# A nanobody against the helical protein GTN39_05365

The target is UPF0147 protein GTN39_05365 from a Candidatus Aenigmatarchaeota archaeon: MGKLDKAISLLEEILNDRGVPRNIKNSIEEAIQEMKAEEESENVKISTLVSVLDEASNDPNISLYARTKIWDVVSKLEDLNR

The starting nanobody (VHH) is: QVQLQESGGGLVQAGGSLRLSCTASGRTSFPLLMGWFRQAPGKEREFVATVTYTGSVTDYADSVKGRFTISRDNAKNTVYLQMNSLKPEDTAVYYCAASLRVVATSVSDIDYWGQGTQVTVSS

Predicted complex (target, then binder):
Amino acid sequence: MGKLDKAISLLEEILNDRGVPRNIKNSIEEAIQEMKAEEESENVKISTLVSVLDEASNDPNISLYARTKIWDVVSKLEDLNR
Amino acid sequence: QVQLQESGGGLVQAGGSLRLSCTASGRTSFPLLMGWFRQAPGKEREFVATVTYTGSVTDYADSVKGRFTISRDNAKNTVYLQMNSLKPEDTAVYYCAASLRVVATSVSDIDYWGQGTQVTVSS
């Protein structure tokens, strides 16, 4: 399983979590589609996904549960780029 | 755009098994969810099973749980439906389905359809 496939697997933890708002899931799904169209390195693509998640975690209306879930996935994505 | 091509349908006796395959082709879209729906004569198309891109989550209609297994081989762009312990009520046209989003248990959630493959289960 390639690095991008592993990143998508981590994002699926959020996408399948009923405690995460639909608008956040929509942003992640859109980012995945845009990432696949881009001609960037895998590390850059993963960094872009982290940025999308960081922005989602800063939503002023986000629950503590959803923020914690997003931060856990961010940590795991950053580990892929090491 | 994604093109879906099914294979593996046919006639089988009750209690038997079949394995359906669906190969996806195309370069412009990335289906996050693939799966199977079916339509029996005179009935509406119904959800059978879905699997996420990495295979981390599968979902099944209650009527097939424990008998059908969905899997996905991304190296071959192929999704499989292993159908065991087949019953006459499983007789239907089985359609491969793909979605650009993870939520896809309704016909309206599906972005791409195959042409369908007939499965007939005789008693």

The site is mostly helical, with hydrophobic target residues I8, L15 and I32 among polar ones such as E12, N16, E29, Q33 and K36. All three binder CDR loops reach it. Numbering is sequential along each chain and follows no antibody scheme. Every structure and binding outcome here is a prediction, with no affinity measurements behind it. Each mutant is made from, and compared with, the best design so far, called the incumbent.

## The three loops across the site

The first mutant changes F to W at position 30 and S to P at position 56. Binder F30 packs against target I8, I32 and K36, with a backbone hydrogen bond to Q33, while S56 hydrogen-bonds to target E12. Predicted binding is reduced. No reliable pose emerges, and either the larger ring or the missing hydroxyl could be responsible.

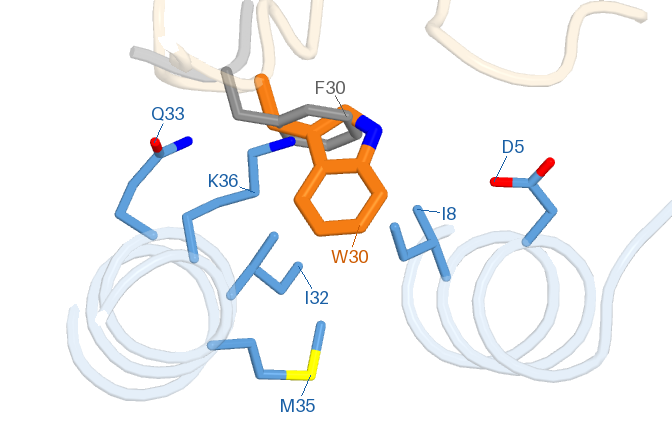
F to W at position 30 near target I8, I32, Q33 and K36, with the old side chain gray, the new one orange and target residues blue. Dashes in these pictures mark polar contacts in a single prediction; the text goes by what most predictions agree on, which may be fewer bonds.

Next come T to Y at position 52 and R to Y at position 101. T52 hydrogen-bonds to target E12; R101 forms a salt bridge with E29 and a hydrogen bond with N26, close to the like-charged R22. The result is a predicted loss. The pose is uncertain, so neither tyrosine can be singled out.

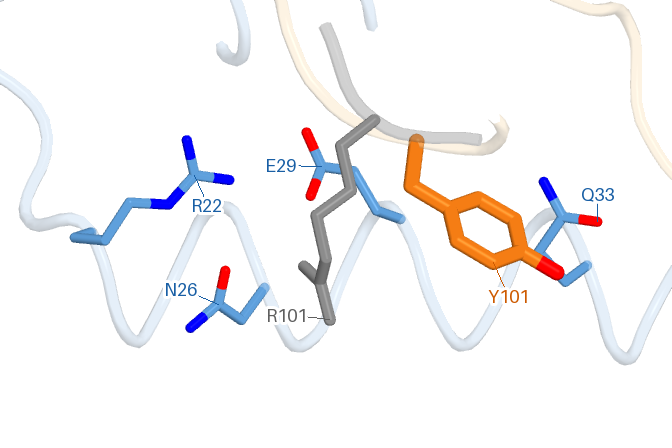
R to Y at position 101, laid onto the earlier pose, with target R22, N26 and E29.

F to L at position 30 is paired with L to I at position 100, replacing the ring against target I8, I32 and K36 and a leucine that grazes Q33. Predicted affinity falls. Both substitutions keep hydrophobic character, yet the binder finds no dependable placement.

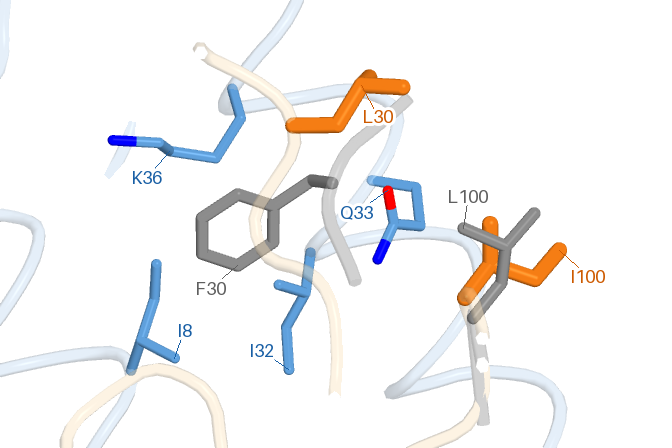
F to L at position 30 and L to I at position 100, with target I8, I32, Q33 and K36.

F to R at position 30 removes that same ring, alongside Y to F at position 53. Y53 packs on target D5 and I8, hydrogen-bonds to D5 and binds E12 through a backbone bond. This mutant is a poorer predicted binder. Its pose is unresolved, but a positive charge near K36 and the lost tyrosine hydroxyl are both plausible costs.

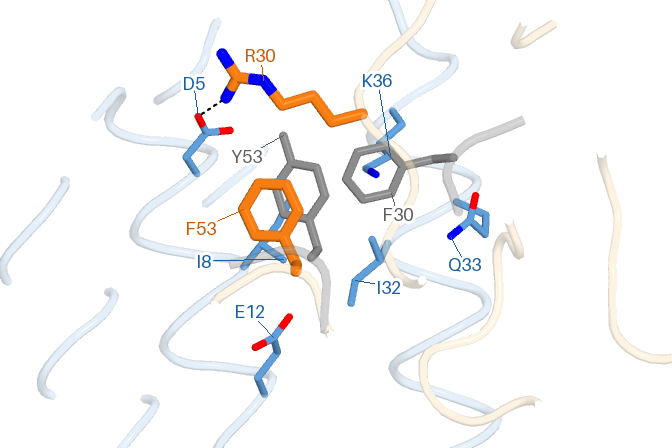
Y to F at position 53 and F to R at position 30, with target D5, I8 and K36.

S to T at position 29 alters a residue that only brushes target Q33. Predicted binding is essentially unchanged, and the incumbent stays. Threonine makes equally little contact, and the salt bridge from binder R101 to target E29 disappears without evident cost.

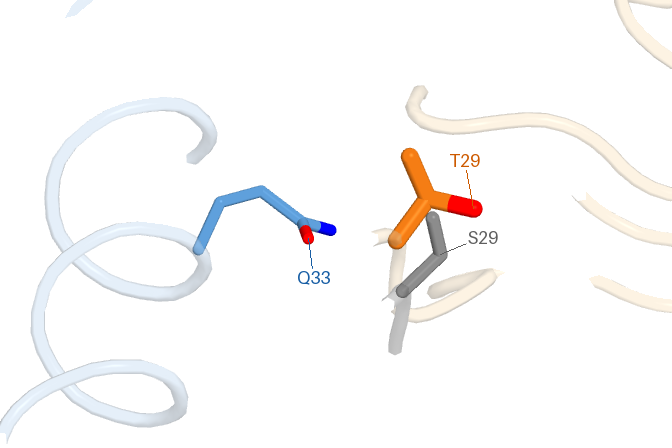
S to T at position 29 beside target Q33.

Another mutant combines T to W at position 54 with S to H at position 56. T54 packs against target I8, S9 and E12 and has side-chain and backbone hydrogen bonds with E12, which S56 also binds. The modelled interaction gets weaker. No trustworthy pose results; rings may fit badly where small hydroxyl residues sat.

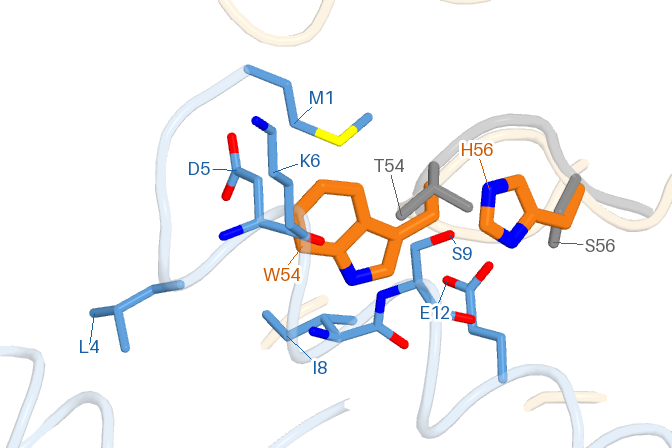
T to W at position 54 and S to H at position 56, laid onto the earlier pose, with target I8, S9 and E12.

F to P at position 30 and T to R at position 54 replace residues that both pack on target I8, one also reaching I32 and the other E12. The predicted loss is large. With the placement in doubt, a constrained CDR1 backbone and an overlong arginine are only possible explanations.

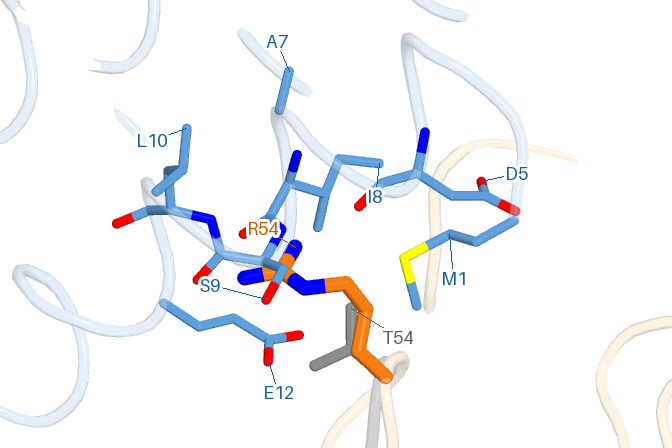
T to R at position 54, laid onto the earlier pose, with target I8, S9 and E12.

P to F at position 31 changes a CDR1 residue with no steady target contact. Predicted affinity rises, and this mutant becomes the incumbent. F31 has no steady contact either, but binder T52 now packs on target E12 and L100 gains a backbone hydrogen bond to Q33. The effect is presumably indirect, perhaps through a change in loop shape.

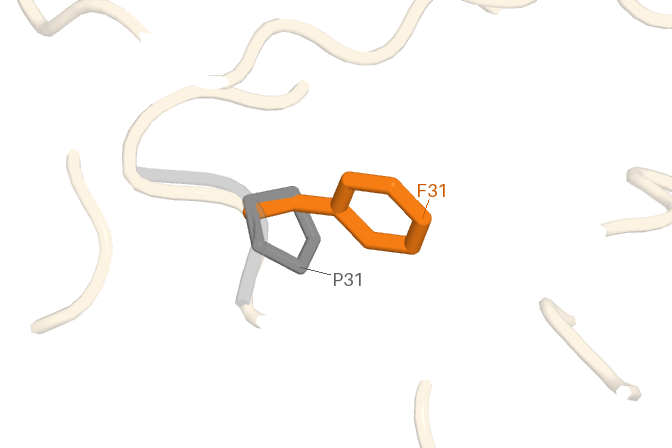
P to F at position 31, with no target residue close enough to draw.

## CDR2 and target E12

T to S at position 52 trims a methyl group from a residue that now both hydrogen-bonds to and packs on target E12. Predicted binding is reduced. Serine keeps the bond but loses the packing, and binder T54 loses its contact with I8, suggesting that the methyl helps seat the loop.

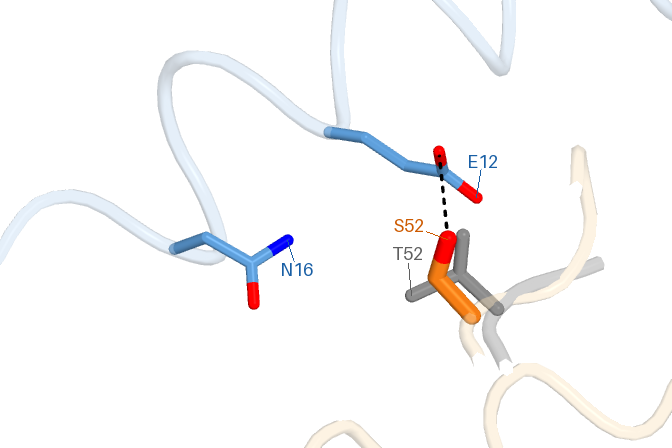
T to S at position 52, with target E12 and N16.

The same T to S at position 52 is then joined by V to T at position 57, where valine packs on target N16. This too is a poorer predicted binder. T57 keeps that packing and adds a hydrogen bond to N16, which apparently cannot offset the same losses at positions 52 and 54.

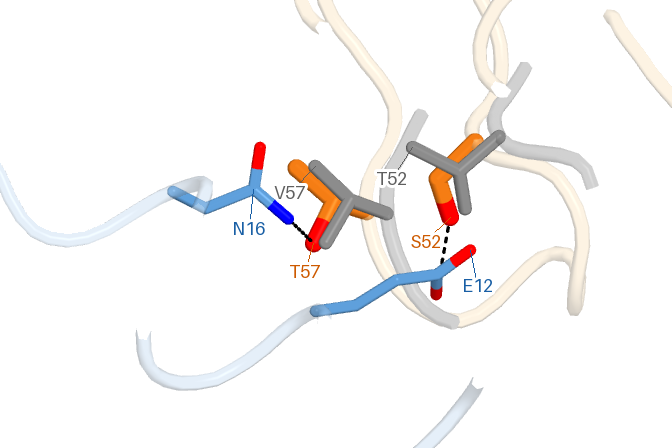
T to S at position 52 and V to T at position 57, with target E12 and N16.

T to E at position 54 comes with R to T at position 101. T54 is bonded to target E12, while R101 now packs on E29, still near R22. Predicted affinity falls sharply. The model settles on no clear pose; a carboxylate beside E12 is a likely liability, though its effect is not isolated.

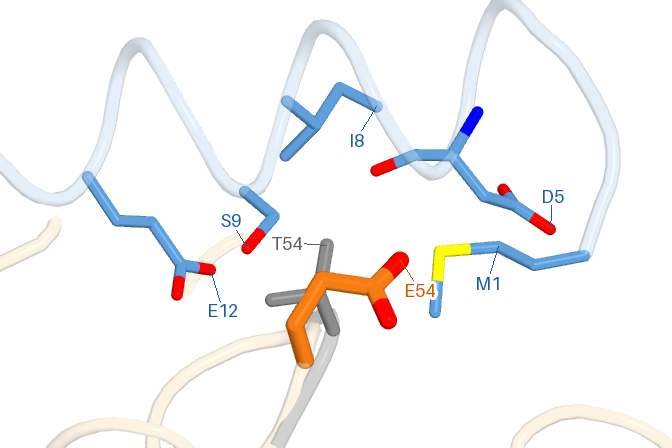
T to E at position 54, with target I8, S9 and E12.

T to N at position 54, alone, replaces the threonine lying against target I8, S9 and E12. The modelled interaction gets weaker. Asparagine keeps the bonds to E12 but loses I8, and binder T52 and S56 both let go of E12, although F30 picks up target M35. Threonine's compact, branched shape probably leaves room for its neighbours to bond.

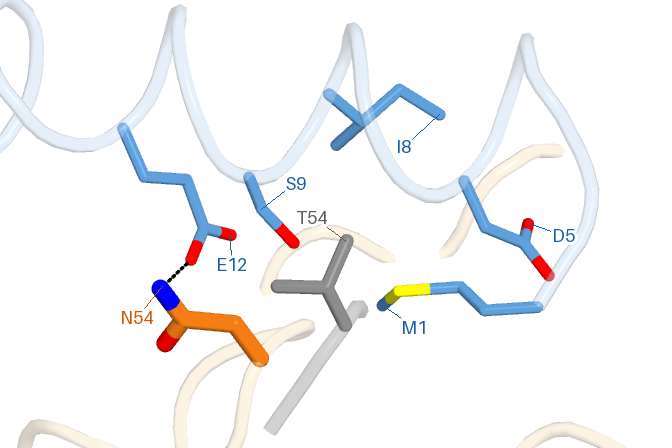
T to N at position 54, with target I8, S9 and E12.

F to L at position 30 returns with T to P at position 54. F30 currently packs on target I8, I32, Q33 and K36, and T54 still bonds to E12. A large predicted loss follows. L30 retains only K36 packing and the Q33 backbone bond, P54 touches only S9, and binder T52 and V57 lose their packing. Proline has neither a hydroxyl nor a backbone NH to offer E12, which plausibly accounts for much of this.

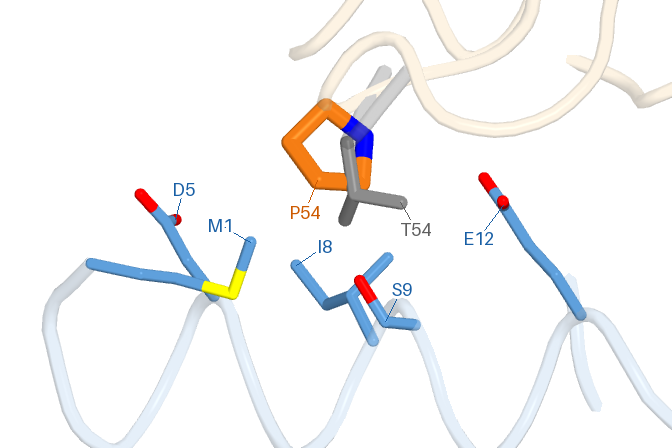
T to P at position 54, with target I8, S9 and E12.

T to S at position 52, the residue against target E12, is now combined with V to I at position 57, the residue against N16. Predicted binding is improved, and both substitutions pass into the incumbent. S52 again keeps only its hydrogen bond, but I57 packs on E12 as well as N16. Since the serine alone was unfavorable, isoleucine earns the credit, probably by covering more of the helix.

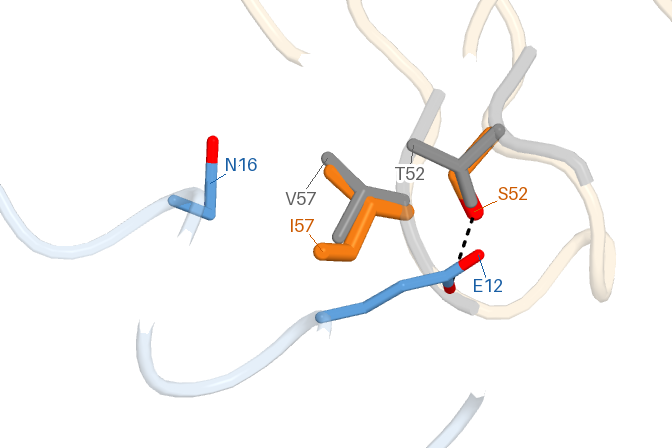
T to S at position 52 and V to I at position 57, with target E12 and N16.

## The flanking loops and their reach to CDR2

F to L at position 30 is next paired with S to T at position 52. In this incumbent, F30 packs on target I32, Q33 and K36, and S52 hydrogen-bonds to E12. The outcome is a predicted gain, and both are carried forward. T52 regains its packing on E12, while L30 packs on K36 and makes the Q33 backbone bond. The earlier serine result points toward threonine as a contributor, though leucine's share is unknown.

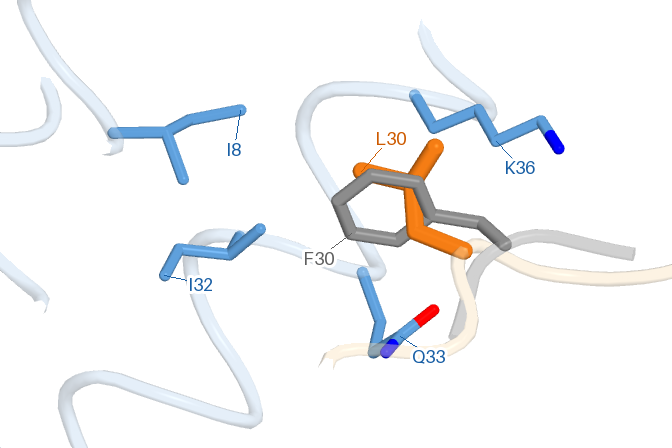
F to L at position 30, with target I8, I32, Q33 and K36.

L to T at position 30 accompanies R to H at position 101. L30 touches target Q33 and K36; R101 packs on E29 and hydrogen-bonds to N26, near R22. The modelled interaction gets stronger, giving a new incumbent. T30 keeps only the Q33 backbone bond, H101 packs on and hydrogen-bonds to E29, and binder Y53 gains a hydrogen bond to K36. Less repulsion from R22 or freer access to K36 could each help, and the two cannot be separated.

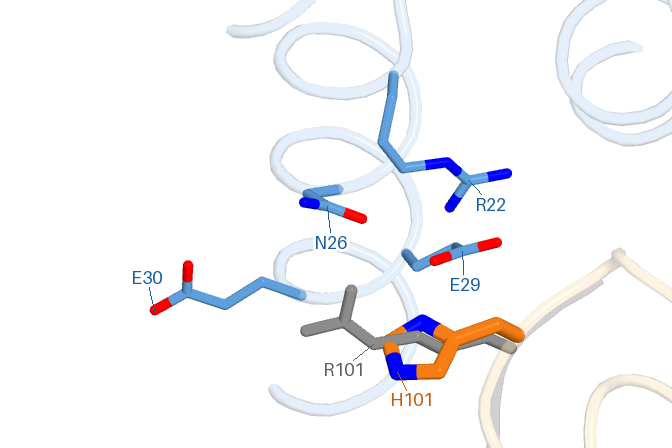
R to H at position 101, with target R22, N26 and E29.

## The hydroxyl positions of CDR2

S to D at position 56 replaces a hydroxyl bonded to target E12. Predicted binding is greatly reduced. Aspartate finds a hydrogen bond to S9, but it puts a negative charge beside E12, probably turning an attraction into a repulsion.

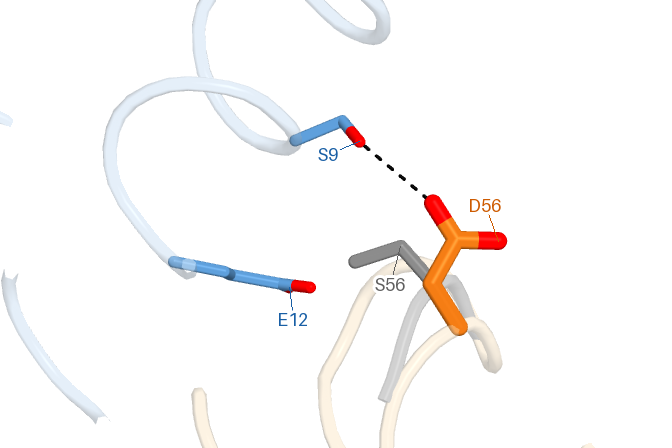
S to D at position 56, with target S9 and E12.

T to I at position 52 changes a residue that packs on and hydrogen-bonds to target E12. The mutant is a much poorer predicted binder. Isoleucine packs but cannot bond, and binder S56 and I57 also lose their E12 contacts. New contacts from T30 to target I32 and K36, and from Y53 to D5, do not compensate, suggesting that the hydroxyl organizes the loop around E12.

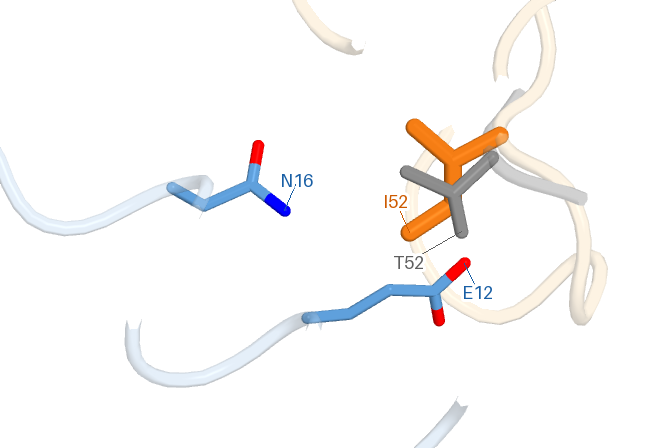
T to I at position 52, with target E12 and N16.

S to K at position 56 comes with V to I at position 102. S56 bonds to target E12, while V102 packs on L15 and has a backbone bond to E29. Predicted affinity drops steeply. I102 keeps those contacts and adds a backbone bond to R22, whereas K56 packs on M1 and forms no salt bridge with E12. The lost serine bond is the likelier cause, though neither substitution is tested alone.

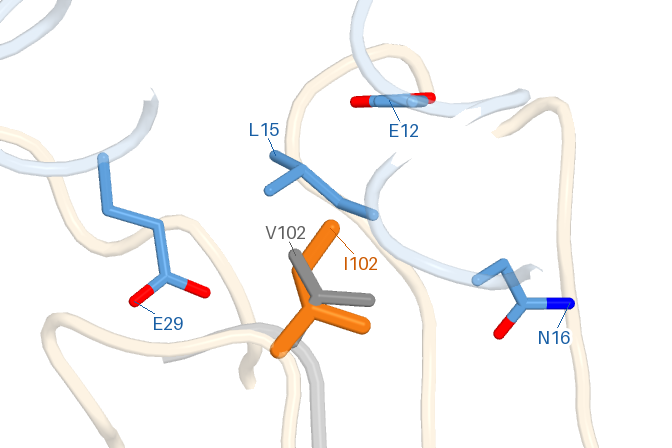
V to I at position 102, with target E12, L15, N16 and E29.

## What the site asks of a binder

The best design carries T30, F31, I57 and H101. It is a far better predicted binder than the start, with a confidently modelled interface.

Its sequence is: QVQLQESGGGLVQAGGSLRLSCTASGRTSTFLLMGWFRQAPGKEREFVATVTYTGSITDYADSVKGRFTISRDNAKNTVYLQMNSLKPEDTAVYYCAASLHVVATSVSDIDYWGQGTQVTVSS

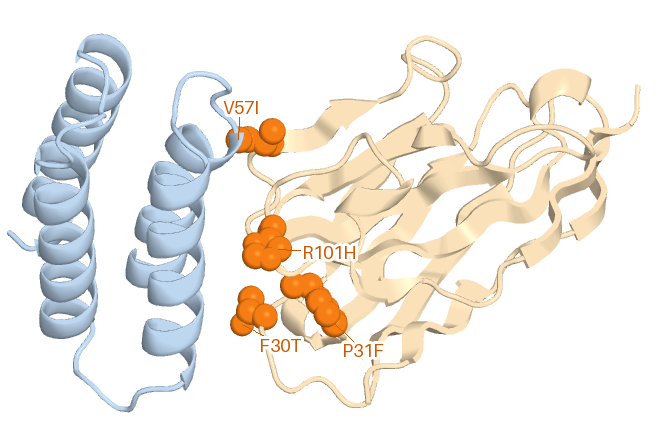
The whole final complex, with the target pale blue, the binder pale orange and side chains that differ from the start as orange spheres.

Above all, the predictions favor small hydroxyl side chains around target E12: threonine at binder positions 52 and 54, and serine at 56. Hydrophobic contact surrounds these bonds, with isoleucine at 57 against E12 and N16, and Y53 packing on I8 while bonding to K36.

On the neighbouring helix, binder L32 covers target E29 and I32, and H101 and V102 bond to E29, with V102 also resting on L15. A salt bridge to E29 appears unnecessary. Position 30 can be small, keeping its backbone bond to Q33, and phenylalanine is favored over proline at 31 despite making no steady contact.

The predictions disfavor a negative charge beside E12 and the loss of the hydroxyl at 52, 54 or 56. Bulky residues and long positive ones at these positions also accompany predicted losses, though only in paired substitutions. An extra contact elsewhere is not expected to repay disturbing the bonds to E12.